# Fitting a minibinder to a Wolbachia ankyrin repeat domain protein

The surface this binder covers is mostly helical, with exposed leucines, isoleucines and phenylalanines, several lysines and an adjoining loop. It belongs to an ankyrin repeat domain protein from an unclassified Wolbachia. The binder is a 66-residue minibinder with three helices.

Target sequence: MGIIDNFLIKSVKNNDIKGVKLTLILYDALNSFRKFFSKTMSLKNTGSFDINNNQALNQALGHATDHKIMELLINRGADIHSIDENGKNVIIRVIESLAESKNLKLDSENLFKIFAIGEK

Starting binder sequence: MSYADLLRPIGRNFKPAGFIGMLAAIRENAEGLLEEDSDDSREFYVELTAALNEVEAEARAEEAAQ

The two are predicted to dock like this:
Amino acid sequence: MGIIDNFLIKSVKNNDIKGVKLTLILYDALNSFRKFFSKTMSLKNTGSFDINNNQALNQALGHATDHKIMELLINRGADIHSIDENGKNVIIRVIESLAESKNLKLDSENLFKIFAIGEK
Amino acid sequence: MSYADLLRPIGRNFKPAGFIGMLAAIRENAEGLLEEDSDDSREFYVELTAALNEVEAEARAEEAAQ
Repeated sequence: MGIIDNFLIKSVKNNDIKGVKLTLILYDALNSFRKFFSKTMSLKNTGSFDINNNQALNQALGHATDHKIMELLINRGADIHSIDENGKNVIIRVIESLAESKNLKLDSENLFKIFAIGEK
Repeated sequence: MSYADLLRPIGRNFKPAGFIGMLAAIRENAEGLLEEDSDDSREFYVELTAALNEVEAEARAEEAAQ
């Protein structure tokens, strides 16, 4: 797990939407300038700047509890089938949240958004 | 936590010149947010840009000291 990947996971666990947005911009920037960063990073852990960040996105999605963070991660390519430590994917977790919901309309709308984004 | 507080620990993994290049790449990608007509995107851009300026100045000072 690279340093940027660790910031993503921490931001997701802390429900820090600003941290998630910053990390996603960092991934875009690194992908755009990979040749430059590869030359300047010869002395650093290569895992920190993996241009394929799907593993980190999937792990982050497994920790996500904020529905806006779920949307951000899924829109960036996180796999909706990614499982958490309990073996549940994001769809199952949202459905279980609906079963316990005190605002069923809002939580149902969140489920439909996540499902629609994930079917892309 | 401020964007500068997020960027500084990351920068410790780069030579100063490499980090300055990464900051430039972040700045370029953030400029795309100016095309969005959104108060949230403008606030994000303003906060991020201020942090980039601060951290870049620190990295350039470190590079010059070597």

All structures and effects on binding here are computed predictions, not measurements. Each mutant is built on and compared with the template, meaning the best design so far. Replacements are always in the binder.

## 1. Tyr3Gln

What consequence does Tyr3Gln have for binding to the target?

Result: Predicted binding becomes weaker. Tyr3, in the binder's first helix, rests against target Lys18 and Leu22. With glutamine there, the binder cannot be placed with confidence. A flexible polar side chain is probably a poor substitute for a ring lying on those nonpolar carbons, and the template keeps its tyrosine.

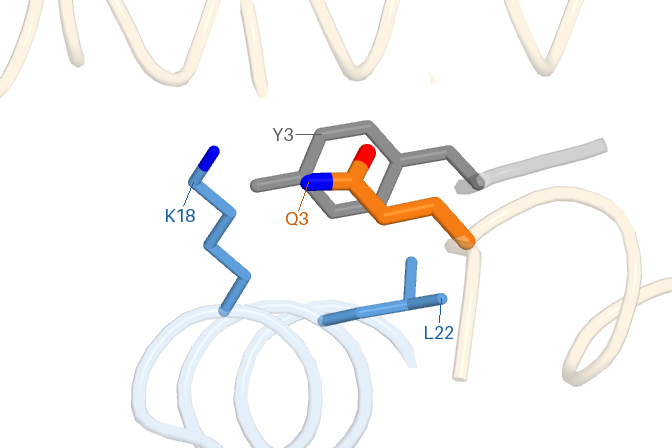
Tyr3Gln, with the old side chain in gray, the new one in orange, and target Lys18 and Leu22 in blue. These views use one predicted model apiece and draw its polar contacts as dashes; the text follows the consensus of the predictions, so the two can differ.

## 2. Asn13Arg + Asp40Leu + Phe44Tyr

Would this mutant hurt the binder's grip on the target?

Result: Yes, it is expected to weaken binding greatly. In the template, binder Asn13 touches target Ile3, binder Asp40 grazes target Lys21, and binder Phe44 lies against target Lys21 and Ile25. The mutant has no reliable bound arrangement, so the loss cannot be traced to one replacement.

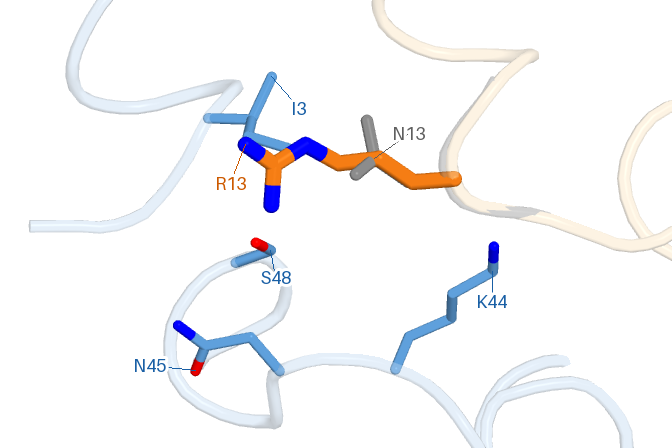
Asn13Arg, laid onto the template's pose, near target Ile3, Lys44, Asn45 and Ser48.

## 3. Asn13His + Phe44Tyr + Glu47Phe

True or false: this mutant binds less tightly than the template does.

Result: True, it is predicted to bind far less tightly, and its placement is uncertain. Glu47Phe removes the charge that pairs with target Lys18, while Phe44Tyr adds a hydroxyl to a largely nonpolar contact. Either could be costly, as could the change at binder position 13.

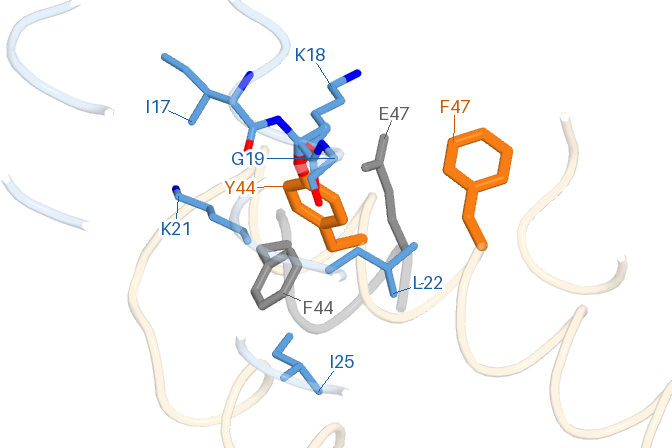
Phe44Tyr + Glu47Phe beside target Lys18, Lys21, Leu22 and Ile25.

## 4. Lys15Thr + Met22Tyr + Asn29Lys

Would these replacements be a gain or a loss for binding?

Result: A large predicted gain, and this mutant becomes the template. Binder Met22 touches target Leu30 and Phe37; tyrosine instead covers target Ala29, Leu30 and Phe33 and hydrogen-bonds to the backbone of target Leu26. A ring tipped with a hydroxyl can serve both the greasy patch and the polar main chain.

In the binder's loop, Lys15Thr trades contact with target Leu43 for hydrogen bonds to the backbone of target Met41 and Ser42, the latter through its own backbone. Asn29Lys stays against target Asp28 and Ala29 and adds a hydrogen bond to target Ser32. All three may contribute, but their shares are unknown.

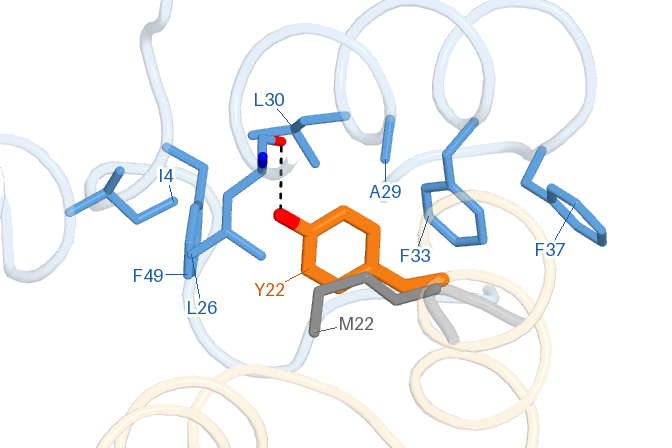
Met22Tyr among target Leu26, Ala29, Leu30, Phe33 and Phe37.

## 5. Met1Tyr + Thr15Lys + Tyr22Trp

Does this mutant retain, exceed or fall short of the template's binding?

Result: It falls short in the prediction. Binder Trp22 keeps the tyrosine's nonpolar partners and reaches target Ile4, but loses the hydrogen bond to target Leu26. Binder Lys15 touches target Ser42 without the threonine's hydrogen bonds. Binder Tyr1, unlike methionine, engages target Phe7 and Asp16. The added contacts apparently do not repay the lost bonds to the target's backbone.

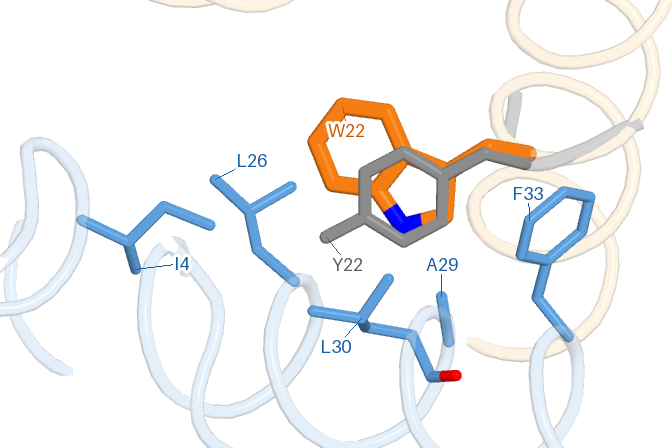
Tyr22Trp against target Ile4, Leu26, Ala29, Leu30 and Phe33.

## 6. Ile10Tyr + Arg12Tyr + Ser41Asp

What consequence do these replacements have for binding?

Result: Modelled binding becomes much weaker, with no dependable docking position. Binder Ile10 nestles among target Ile3, Ile4 and Phe49, whereas binder Arg12 and Ser41 only brush the target. Crowding by the larger tyrosine at position 10 is a plausible cause, though it is not tested alone.

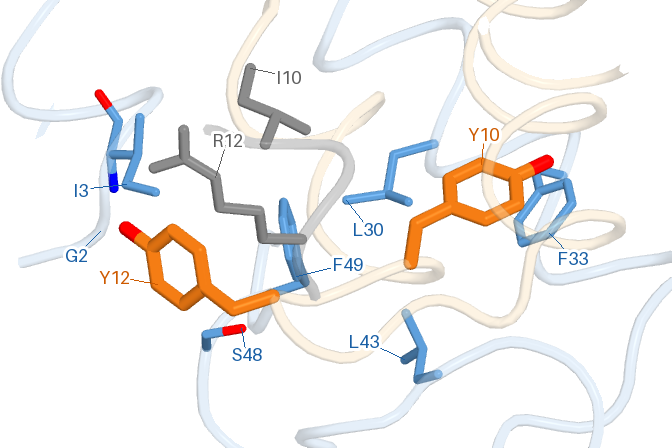
Ile10Tyr + Arg12Tyr, laid onto the template's pose, near target Ile3, Leu43, Ser48 and Phe49.

## 7. Asn13His + Ile26Val + Lys29Ala

Would this mutant loosen the binder's hold?

Result: Yes, it is predicted to weaken binding. Binder His13 preserves the asparagine's contacts with target Lys44 and Phe49 and adds a hydrogen bond to target Ser48. Binder Val26, like isoleucine, meets target Leu26 and Ala29. The clearest loss is at Lys29Ala, which gives up the bond to target Ser32 and only skims the helix, suggesting that reach matters here.

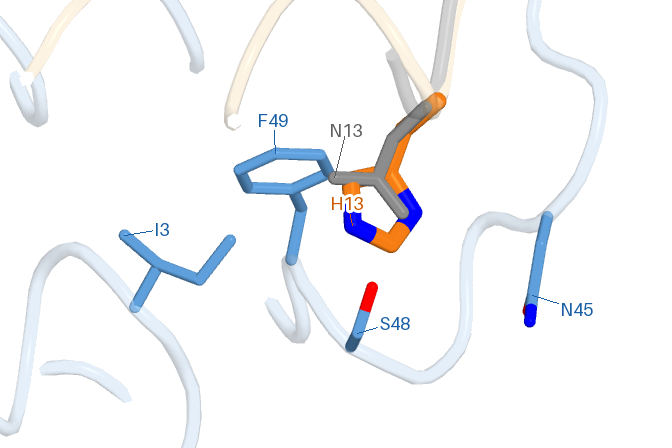
Asn13His beside target Ile3, Asn45, Ser48 and Phe49.

## 8. Phe44Leu

True or false: the Phe44Leu mutant binds less tightly than the template does.

Result: False; it is predicted to bind more tightly and becomes the template. In the binder's third helix, Phe44 spans target Lys18, Lys21, Leu22 and Ile25. Leucine touches only Lys21 and Leu22 of these, but its neighbours gain: binder Glu36 forms a salt bridge and Ser41 a hydrogen bond with target Lys21, and binder Asp40 meets target Lys18. The smaller nonpolar side chain may let this part of the binder settle better against the lysines.

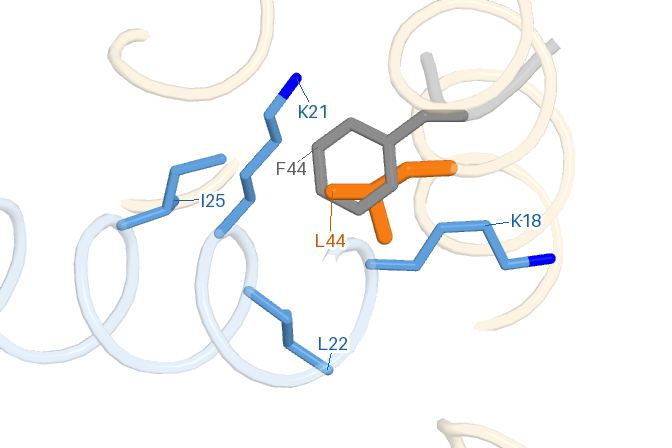
Phe44Leu facing target Lys18, Lys21, Leu22 and Ile25.

## 9. Ala25Leu

Would Ala25Leu be a gain or a loss for binding?

Result: Neither; predicted binding is about the same. Ala25, in the binder's second helix, touches target Ala29, and leucine extends to target Ser32 and Phe33. Meanwhile binder Thr15 loses its hydrogen bond to target Met41, which may offset the extra packing. The template keeps alanine.

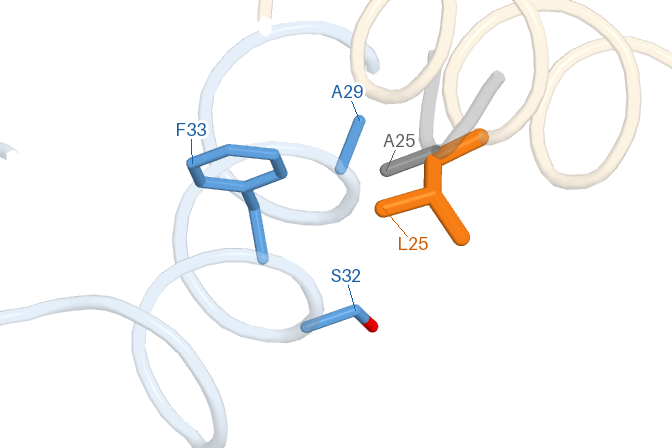
Ala25Leu next to target Ala29, Ser32 and Phe33.

## 10. Ile10Asp + Gly18Leu + Glu43His

Does this mutant match, exceed or fall short of the template's binding?

Result: Its computed binding falls far short, and no trustworthy complex emerges. Ile10Asp puts a charge into the nonpolar cluster of target Ile3, Ile4 and Phe49. Gly18Leu adds bulk near target Phe33 and Ser42, and Glu43His removes an acidic partner of target Lys18. Any of these could do harm.

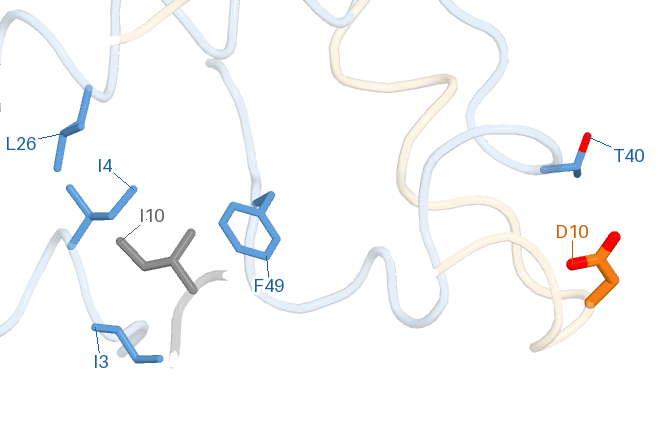
Ile10Asp, laid onto the template's pose, among target Ile3, Ile4, Leu26 and Phe49.

## 11. Asn13Thr + Thr15Tyr + Leu44Asp

What do these replacements do to binding?

Result: Predicted binding becomes much weaker. Binder Thr13 loses the asparagine's hold on target Lys44 and Phe49. Binder Tyr15 leans on target Leu30 and Leu43 in place of bonding to the backbone of target Met41 and Ser42. Binder Asp44 exchanges the leucine's packing for a salt bridge with target Lys21. Separate parts of the interface change together, so the blame cannot be divided.

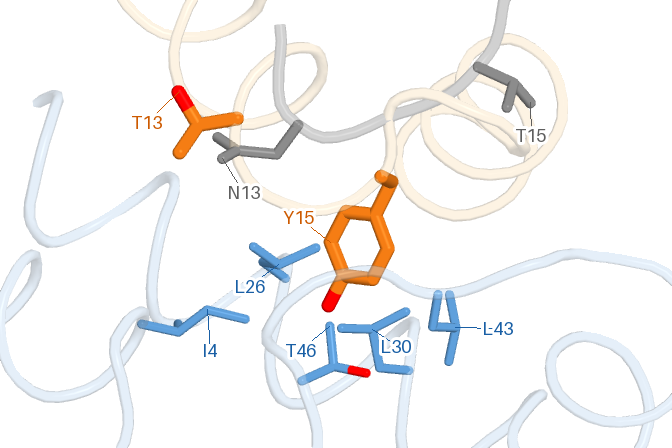
Asn13Thr + Thr15Tyr, with the template laid onto the mutant's pose, near target Leu30, Leu43 and Thr46.

## 12. Thr15Ser + Lys29Val + Leu44Glu

Would this mutant hurt the binder's grip?

Result: Yes, severely, according to the prediction. Binder Ser15 keeps a hydroxyl yet makes no lasting contact, hinting that threonine's methyl group helps position the loop. Binder Val29 stays against the target helix but cannot bond to target Ser32. Binder Glu44 pairs with target Lys21 and leaves target Leu22, while binder Glu36 loses its own bridge to that lysine.

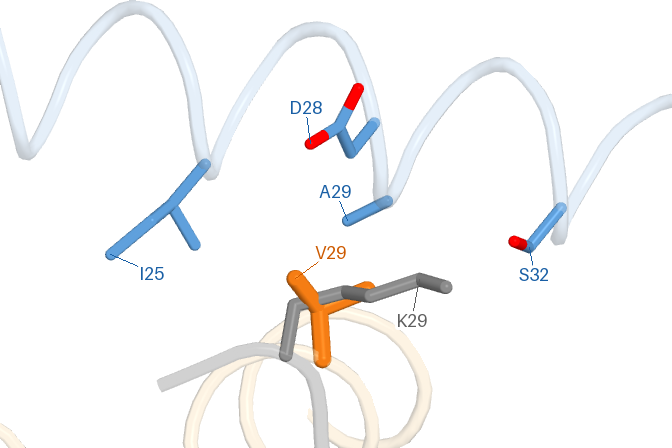
Lys29Val beside target Ile25, Asp28, Ala29 and Ser32.

## 13. Ser38Asp

True or false: the Ser38Asp mutant binds less tightly than the template does.

Result: False; modelled binding is roughly equal, and the template stands. Ser38, in a binder loop, scarcely reaches target Lys21, whereas aspartate forms a salt bridge with it. That lysine already has binder Glu36 and Ser41 as partners, so another may add little.

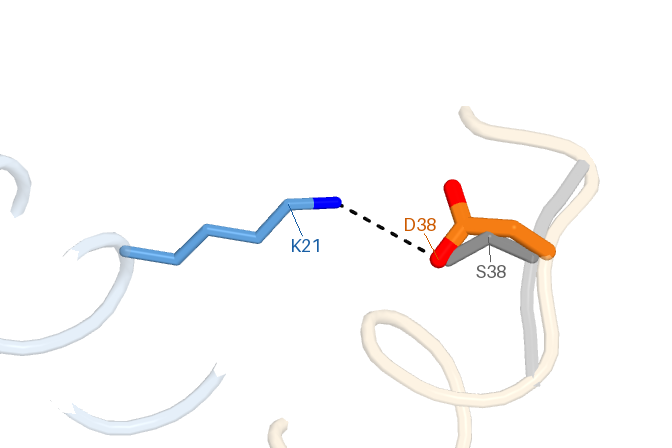
Ser38Asp near target Lys21.

## 14. Leu44Asp

Would Leu44Asp alone be a gain or a loss?

Result: A large predicted loss. Aspartate bridges to target Lys21 but abandons the leucine's packing against that residue and target Leu22. Binder Glu36 loses its salt bridge, and binder Ile10 shifts from target Ile3 and Ile4 to target Phe7. Position 44 seems to need nonpolar contact despite the nearby lysines. This replacement could by itself account for the loss in mutant 11.

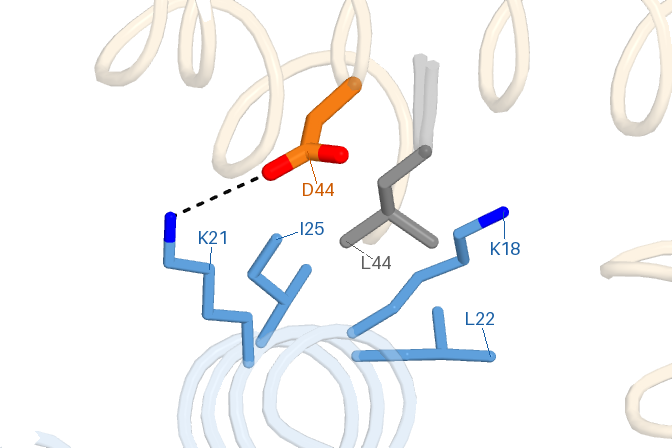
Leu44Asp facing target Lys18, Lys21, Leu22 and Ile25.

## 15. Asn13Leu + Ala25Leu + Leu44Lys

Does this mutant retain, exceed or fall short of the template's binding?

Result: It is expected to fall short. Binder Leu13 lets go of target Lys44 and Phe49. Binder Lys44 touches only target Lys18 and brings positive charge to an already positive patch. Since Ala25Leu is about neutral alone, the other two replacements are the likelier causes.

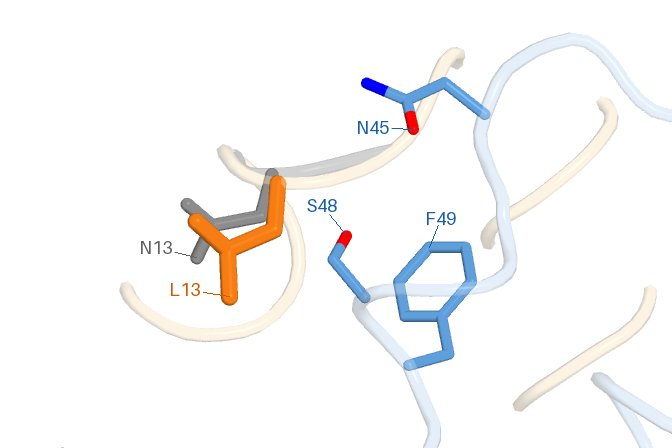
Asn13Leu near target Asn45, Ser48 and Phe49.

## 16. Asp5Glu + Ala25Leu + Glu31Arg

What consequence do these replacements have for binding?

Result: Essentially none; predicted binding is about unchanged. Binder positions 5 and 31 make no lasting target contact before or after. Binder Leu25 again reaches target Ser32 and Phe33 without evident benefit, although binder Thr15 keeps its bonds this time. The extra packing may simply be worth little.

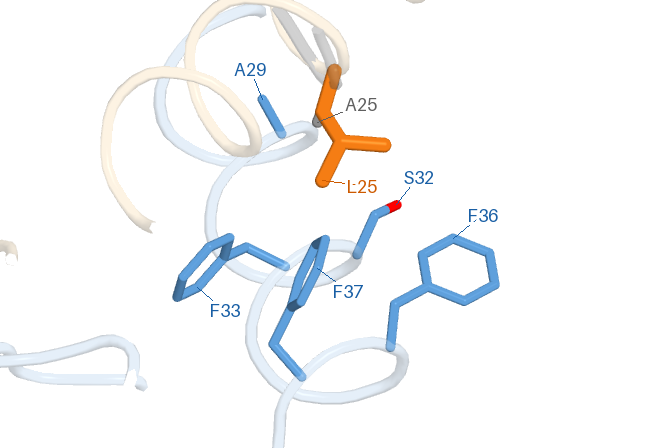
Ala25Leu among target Ala29, Ser32, Phe33, Phe36 and Phe37.

## What this target wants from a binder

The best design overall is mutant 8, carrying Lys15Thr + Met22Tyr + Asn29Lys + Phe44Leu. Its interface is modelled with confidence, and it is predicted to bind far better than the starting binder.

Final binder sequence: MSYADLLRPIGRNFTPAGFIGYLAAIREKAEGLLEEDSDDSRELYVELTAALNEVEAEARAEEAAQ

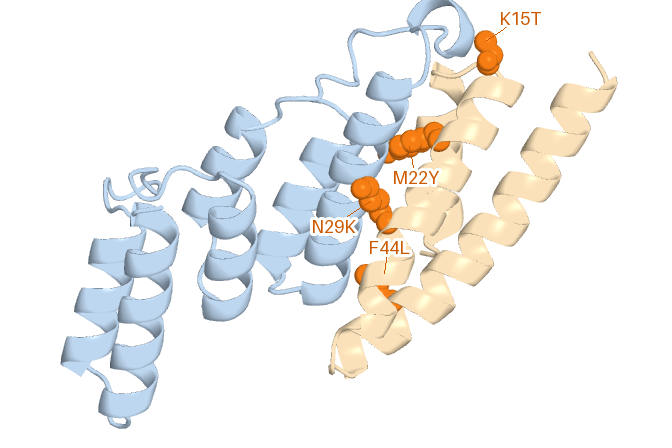
The final complex, with the target in pale blue, the binder in pale orange, and side chains that differ from the start as orange spheres.

The predictions favor a medium-sized nonpolar side chain at binder position 44, against target Lys21 and Leu22. In single replacements, leucine beats phenylalanine and far outperforms aspartate. The charges of target Lys18 and Lys21 are met instead by the surrounding binder residues Glu36, Ser41, Glu43 and Glu47. In the binder's first helix, tyrosine is favored over glutamine at position 3.

Grouped replacements give less certain support to four more binder residues: Ile10 in the nonpolar cluster, Thr15 bonding to the target's backbone, Tyr22 combining ring packing with a hydrogen bond, and Lys29 reaching target Ser32. At binder position 13, asparagine and histidine both hold the target's loop.

The predictions argue against charge at binder position 44 and, more tentatively, against bulk or charge at position 10 and trading bonds to the target's backbone for larger side chains. Extra packing at binder position 25 or another salt bridge from position 38 brings no clear predicted gain.